Scientist: The target is an ABM domain-containing protein: MLIRVVRMKFRPEAVPAFLENFEANKNSIRNFPGCQHLELWQDHDSENIFMTYSHWESEEALNQYRDSELFKSVWSFTRALFSEKPQALSSKKMQEVGK

The starting nanobody, numbered sequentially along its chain, is: EVQLVESGGGLVQPGGSLRLSCAASGRGFSTLLLAWYRQAPGKGRELVAGITFRGTTFYADSVKGRFTISRDNAKNTLYLQMNSLRPEDTAVYYCVAYPNLLGGTSSGGFENFEYWGQGTLVTVSS

In silico complex, binder last:
Amino acid sequence: MLIRVVRMKFRPEAVPAFLENFEANKNSIRNFPGCQHLELWQDHDSENIFMTYSHWESEEALNQYRDSELFKSVWSFTRALFSEKPQALSSKKMQEVGK
Amino acid sequence: EVQLVESGGGLVQPGGSLRLSCAASGRGFSTLLLAWYRQAPGKGRELVAGITFRGTTFYADSVKGRFTISRDNAKNTLYLQMNSLRPEDTAVYYCVAYPNLLGGTSSGGFENFEYWGQGTLVTVSS
């Protein structure tokens, strides 16, 4: 399982447009083959910073999503809304600590 | 497919106004995400304003308060009202459309992820 985090900083006035676009596409992304989990996070202090947090069954599954018409369509509009370059990272879970 | 044709460009004095239009043909205008970009001589293309299919608007800081983007879904037309024009607004203005795959519909019959018009020249000079 691959964990993917994408951090995006938007032009402040573009935040409603980003959220509208995410709302319209979130279920399609979540149901894309190999997607196991999807969350949208807003930074605690900055209203214009957001992160997507997602789980993919493999790096290949993530790459198939990133090559898809769905991703390219969503991203073409989303990238126009940024105030700085996004950051993305892929990780694997090393440990999970219970109570 | 979507085809976009801009009009309304021209020569105007500083402080003047122009209204740009973008006529869209093809399918699905009401579902498109729409924007205006501009390119000044010797520079890259930059975002001017955008409008979503629900009418949510956003603007570059350099034009905020002076320019107004709007859409008329009945006429398949995107507009840019430009007021208080300055010499630095001189550029070729482009209409841009982004297909939206609402509800997870595959491609929606679109072959591209963004569509551009050929541009209309706006010159602001005394």

All structures and binding effects here are predicted rather than measured.

Consider p.Arg54Asp. In the binder's CDR2 loop, Arg54 rests against target Glu20 and forms a backbone hydrogen bond with it. Does the substitution raise, lower, or preserve binding?

Colleague: It lowers predicted binding sharply, so the starting design remains our reference. The mutant has no reliable modelled placement. Putting a negative charge beside Glu20 probably turns attraction into repulsion.

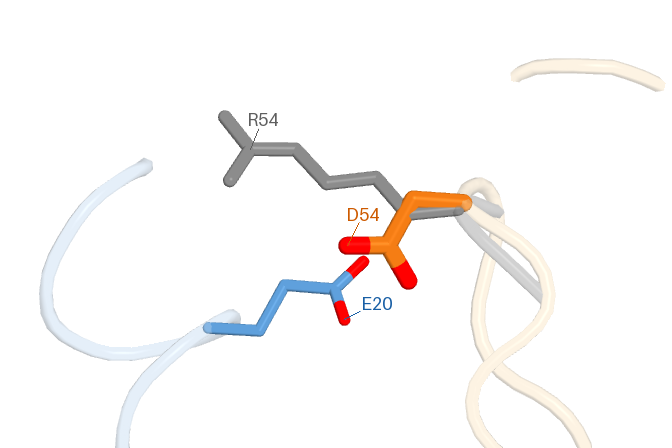
p.Arg54Asp is overlaid on the reference pose near target Glu20, with the old side chain gray, the new one orange and target residues blue. Here and below, any dashes link polar atoms that lie close in one sampled model; only those that persist from model to model count as bonds in the text.

Scientist: Binder Phe113, in CDR3, lies against target Glu69, Lys72 and Ser73. Does p.Phe113Glu compromise recognition?

Colleague: Yes, predicted recognition is severely compromised, and no convincing bound arrangement emerges. Glutamate likely sacrifices the ring's packing while bringing a like charge toward Glu69.

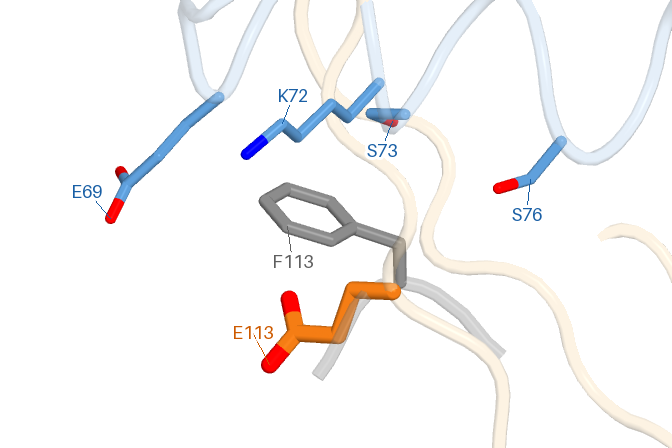
p.Phe113Glu is overlaid on the reference pose beside target Glu69, Lys72, Ser73 and Ser76.

Scientist: In CDR2, Phe53 touches target Ala24. Is p.Phe53Tyr likely to make the binder stickier?

Colleague: Yes, it is predicted to be stickier, and this mutant becomes the reference. Tyrosine still touches Ala24, so the contacts don't explain the gain. Its hydroxyl may suit a partly exposed position.

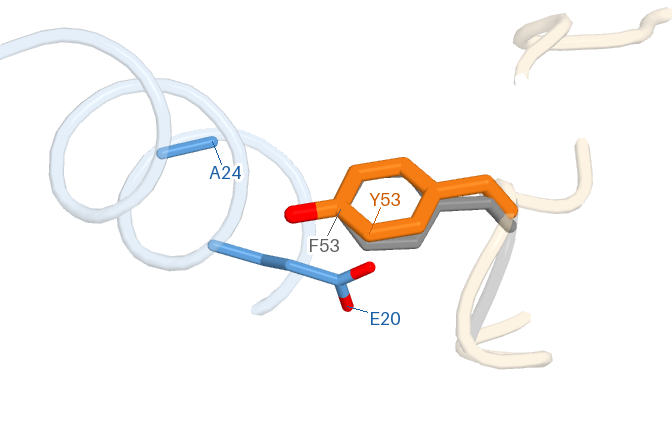
p.Phe53Tyr is shown with target Glu20 and Ala24.

Scientist: Binder Phe113 now also has a backbone hydrogen bond to target Ser76, alongside its packing. What happens to affinity with p.Phe113Trp?

Colleague: Predicted affinity falls steeply. Tryptophan keeps the same partners, although binder Tyr53 loses target Ala24. That hardly explains so large a drop, but with glutamate also disfavored, the site may need phenylalanine's particular size and shape.

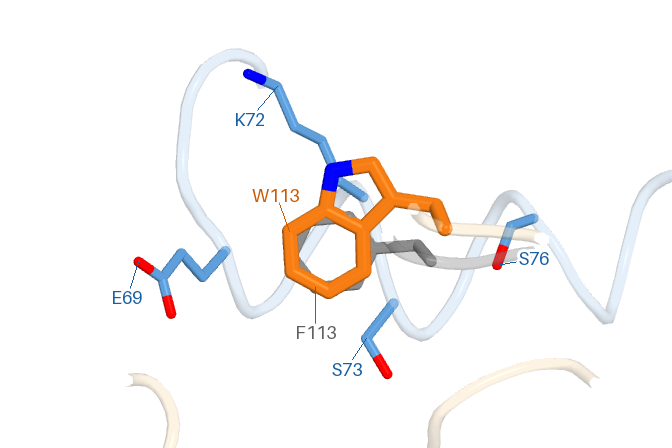
p.Phe113Trp is shown with target Glu69, Lys72, Ser73 and Ser76.

Scientist: Tyr98 in CDR3 leans on target Ser76 and Phe77. Tell me whether p.Tyr98Ala leaves binding better or worse than the reference.

Colleague: Much worse, by prediction, with no dependable docking arrangement. Alanine's methyl group probably cannot replace the broad surface that tyrosine offers to Phe77.

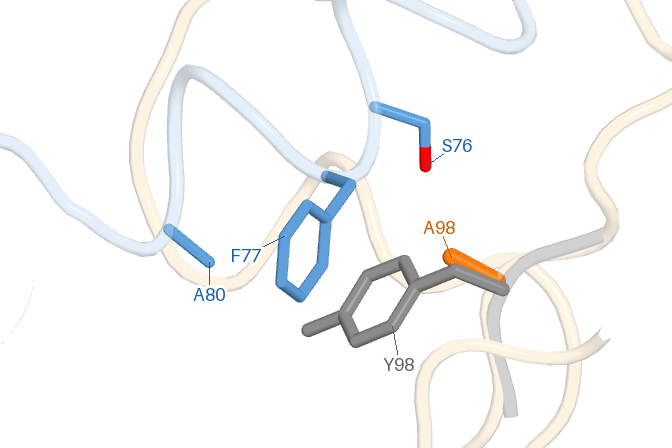
p.Tyr98Ala is overlaid on the reference pose near target Ser76, Phe77 and Ala80.

Scientist: Ser107 in CDR3 only grazes target Glu69. Evaluate p.Ser107Val against the reference.

Colleague: It probably matches the reference, which stays unchanged. Valine also just brushes Glu69, suggesting room for a small side chain. Binder Tyr53 loses target Ala24 here too, so that loss alone need not be costly.

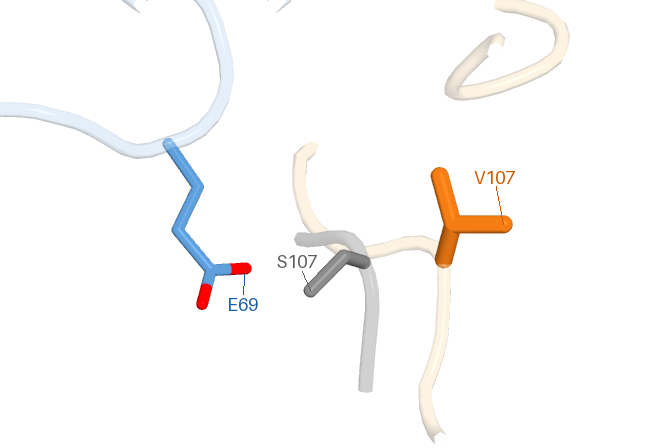
p.Ser107Val is shown with target Glu69.

Scientist: Consider p.Arg54Ser, replacing the binder arginine that lies along target Glu20. Does it raise, lower, or preserve binding?

Colleague: It lowers predicted binding. Serine keeps the backbone hydrogen bond and adds another hydrogen bond to Glu20, but loses the packing. Charge offers a consistent reading: beside this glutamate, positive arginine does best, neutral serine costs something, and negative aspartate costs a great deal.

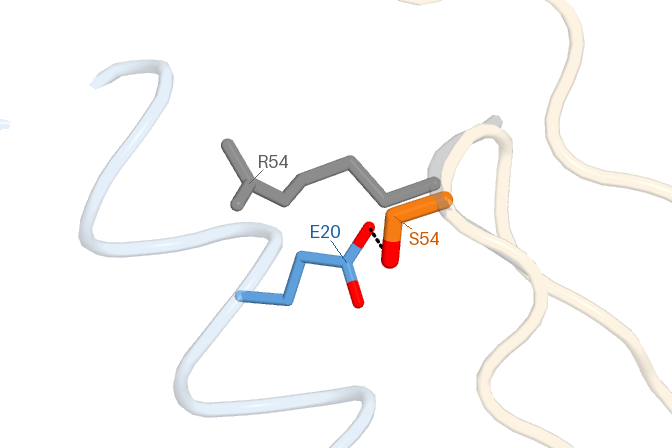
p.Arg54Ser is shown with target Glu20.

Scientist: Back at binder Ser107, with its faint contact to target Glu69, does p.Ser107His compromise recognition?

Colleague: Yes, modelled recognition is badly compromised. Histidine actually makes fuller contact with Glu69, so the contacts give no clear cause. Since valine is tolerated, the larger ring may disturb how the loop sits.

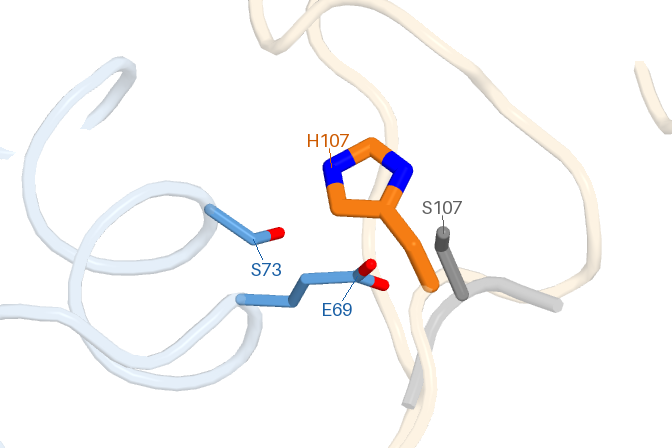
p.Ser107His is shown with target Glu69 and Ser73.

Scientist: Glu114 in CDR3 forms a salt bridge with target Arg79. Is p.Glu114Ser likely to make the binder stickier?

Colleague: No, it is predicted to be far less sticky, and its position on the target becomes uncertain. Short, neutral serine cannot supply the charge pairing, which may help orient the loop.

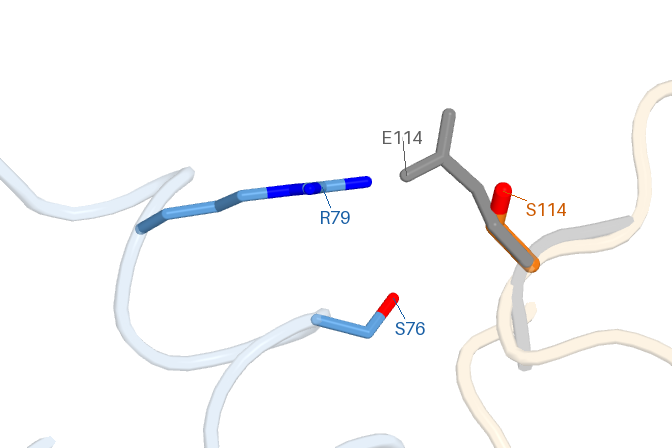
p.Glu114Ser is overlaid on the reference pose near target Ser76 and Arg79.

Scientist: Phe58 in CDR2 nestles among target Glu13, Ala14, Ala17, Phe77 and Leu81. What happens to affinity with p.Phe58Leu?

Colleague: Computed affinity falls. Leucine retains only Glu13 and Ala14. Although hydrophobic, it seems too small to span this largely nonpolar patch between helices.

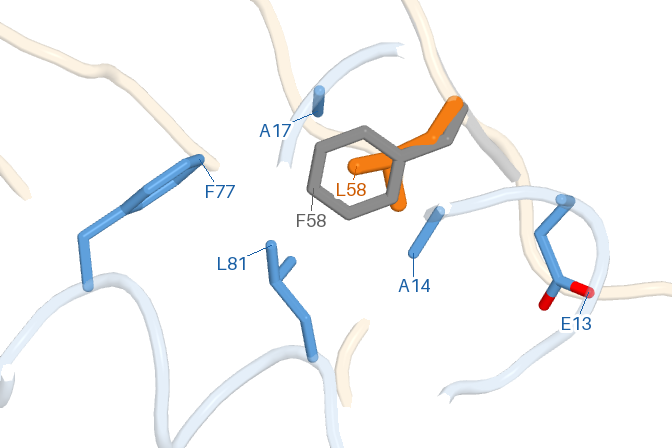
p.Phe58Leu is shown with target Glu13, Ala14, Ala17, Phe77 and Leu81.

Scientist: Leu33 in CDR1 contacts target Phe77. Tell me whether p.Leu33Asn leaves binding better or worse than the reference.

Colleague: Much better, in the prediction. This mutant, which also carries Tyr53, becomes the reference. Asparagine still meets Phe77, and binder Thr52 now reaches that ring too. A slightly smaller, polar residue may let the neighboring loop settle closer.

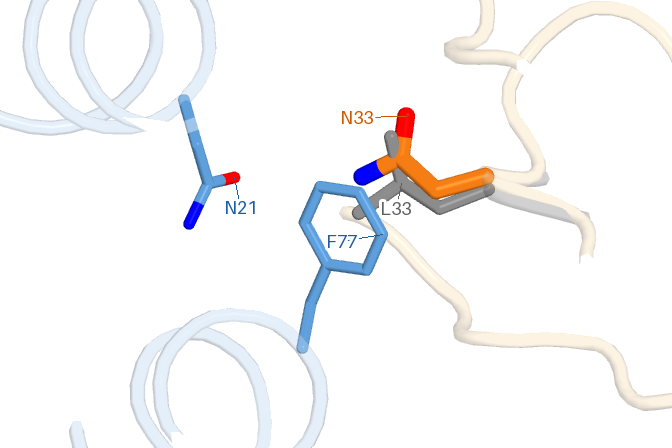
p.Leu33Asn is shown with target Asn21 and Phe77.

Scientist: With binder Asn33 now against target Phe77, evaluate p.Asn33Ile.

Colleague: It probably underperforms the reference. Isoleucine keeps Phe77, and binder Leu101 gains target Leu70, but binder Thr52 loses Phe77. Like leucine, this branched hydrophobic residue may obstruct the closer fit.

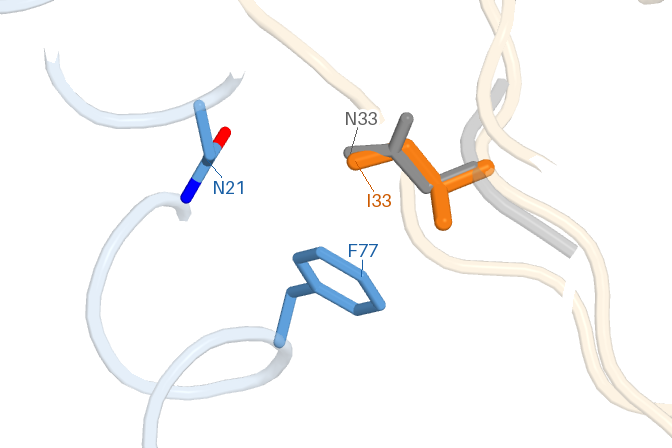
p.Asn33Ile is shown with target Asn21 and Phe77.

Scientist: Consider p.Phe58Asn, at the binder ring that spans from target Glu13 across to Phe77 and Leu81. Does it raise, lower, or preserve binding?

Colleague: It greatly lowers expected binding. Asparagine hydrogen-bonds to target Arg11 and keeps Glu13 and Ala14, but gives up Ala17, Phe77 and Leu81. The polar bond apparently cannot repay the lost hydrophobic burial.

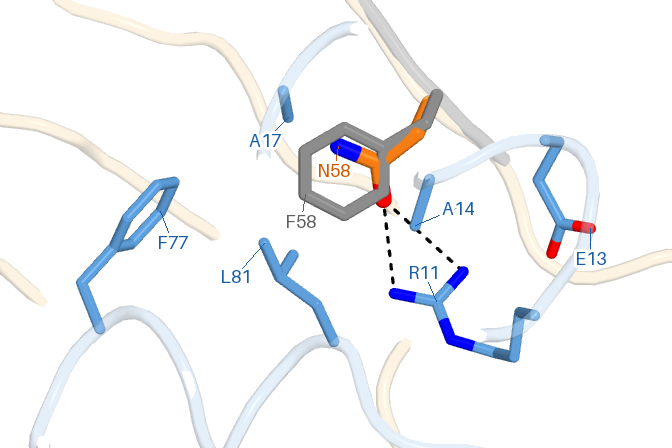
p.Phe58Asn is shown with target Arg11, Glu13, Ala14, Ala17, Phe77 and Leu81.

Scientist: Gly104 in CDR3 has no consistent contact with the target. Does p.Gly104Gln compromise recognition?

Colleague: No, predicted recognition is essentially unaffected, and the reference keeps glycine. Glutamine skims target Ser28 and Leu70, while binder Gly103 gains a backbone hydrogen bond to target Asn25. These additions may be too peripheral to matter.

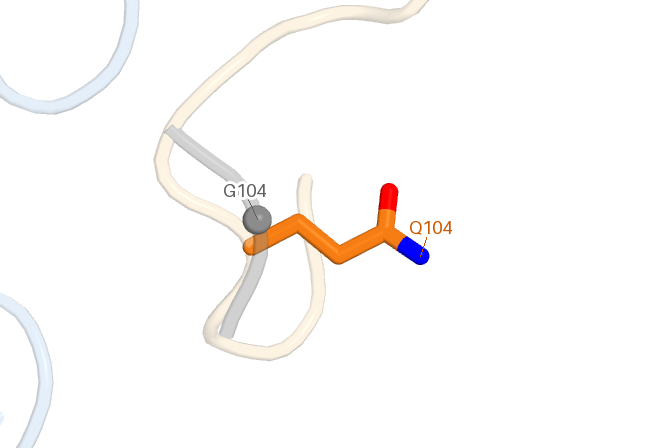
p.Gly104Gln is shown with no target residue near enough to draw.

Scientist: Thr52 in CDR2 sits against target Ala17, Glu20 and Phe77, and hydrogen-bonds to Glu20. What happens to affinity with p.Thr52Ile?

Colleague: Modelled affinity falls. Isoleucine preserves the packing but has no hydroxyl for Glu20. Elsewhere, binder Asn33 gains a hydrogen bond to target Asn21, and binder Phe58 loses target Phe77. The missing bond to Glu20 and the extra bulk are plausible causes.

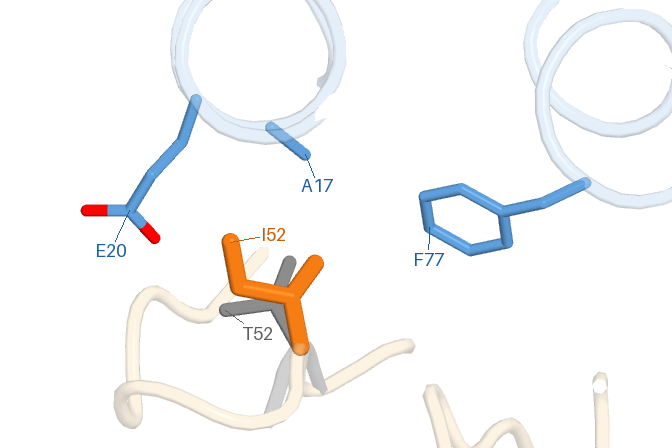
p.Thr52Ile is shown with target Ala17, Glu20 and Phe77.

Scientist: Returning to binder Asn33, which touches target Phe77, tell me whether p.Asn33Phe leaves binding better or worse.

Colleague: Worse, as predicted. Phenylalanine reaches target Asn21 as well as Phe77, but binder Thr52 again loses Phe77. That contact is absent with leucine, isoleucine and phenylalanine alike, supporting the idea that asparagine helps by accommodating its neighbor.

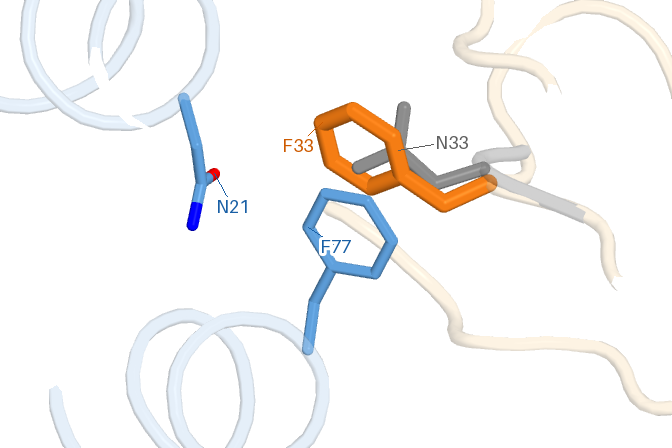
p.Asn33Phe is shown with target Asn21 and Phe77.

Scientist: Binder Phe58 covers target Glu13, Ala14, Ala17, Phe77 and Leu81. Evaluate p.Phe58Tyr against the reference.

Colleague: It probably matches the reference, so phenylalanine stays. Tyrosine holds all those partners except Phe77. Set beside leucine and asparagine, this suggests that what matters is an aromatic ring able to reach Ala17 and Leu81.

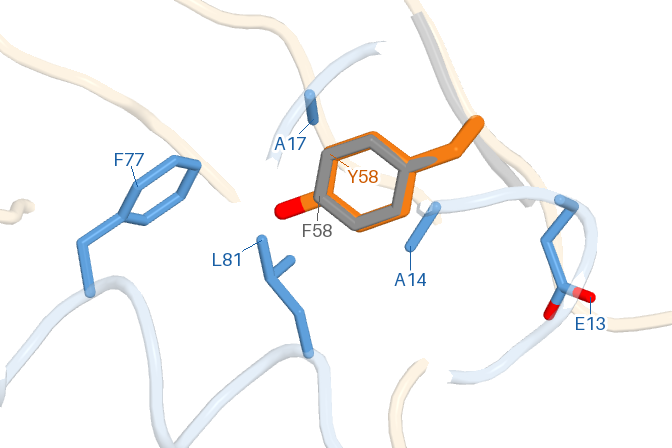
p.Phe58Tyr is shown with target Glu13, Ala14, Ala17, Phe77 and Leu81.

Scientist: Consider p.Thr52Lys, where the binder's threonine bonds to target Glu20 and touches Ala17 and Phe77. Does it raise, lower, or preserve binding?

Colleague: It lowers predicted binding drastically, leaving no trustworthy model of the complex. Lysine could complement Glu20 in charge, but is probably too long for a snug site where even isoleucine is disfavored.

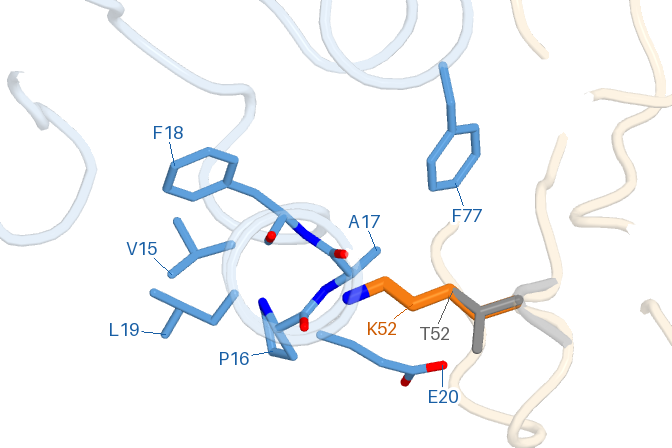
p.Thr52Lys is overlaid on the reference pose near target Val15 through Glu20 and Phe77.

Scientist: Which design comes out best overall?

Colleague: The one carrying p.Leu33Asn + p.Phe53Tyr. It is predicted to bind far better than the start, with a confidently modelled interface.

Its sequence is: EVQLVESGGGLVQPGGSLRLSCAASGRGFSTLNLAWYRQAPGKGRELVAGITYRGTTFYADSVKGRFTISRDNAKNTLYLQMNSLRPEDTAVYYCVAYPNLLGGTSSGGFENFEYWGQGTLVTVSS

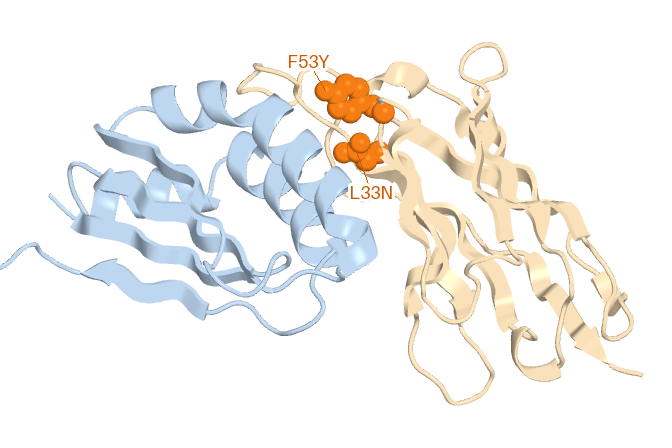
The final complex shows the target in pale blue and the binder in pale orange, with the substituted Asn33 and Tyr53 side chains as orange spheres.

Scientist: So what does this target want from a binder?

Colleague: The predictions favor aromatic rings laid across its helices. That means phenylalanine or tyrosine at binder position 58, over target Ala14, Ala17 and Leu81; tyrosine at 98, against target Ser76 and Phe77; and phenylalanine at 113, against target Glu69, Lys72 and Ser73. At binder position 53, beside target Ala24, tyrosine is preferred to phenylalanine.

They also favor well-fitted polar residues. Target Glu20 takes hydrogen bonds from binder Thr52 and Thr56, though the latter is never varied, with positive Arg54 alongside. Near target Phe77, binder position 33 does best with compact asparagine. Binder Glu114 looks worth keeping, although its salt bridge to target Arg79 does not appear in the final model.

On the binder, the predictions argue against removing the positive charge at 54, enlarging 52, placing bulky hydrophobic residues at 33, stripping the rings from 58, 98 or 113, or using tryptophan at 113 or histidine at 107. An added contact is no guarantee of a predicted gain, because each side chain must also fit with its neighbors.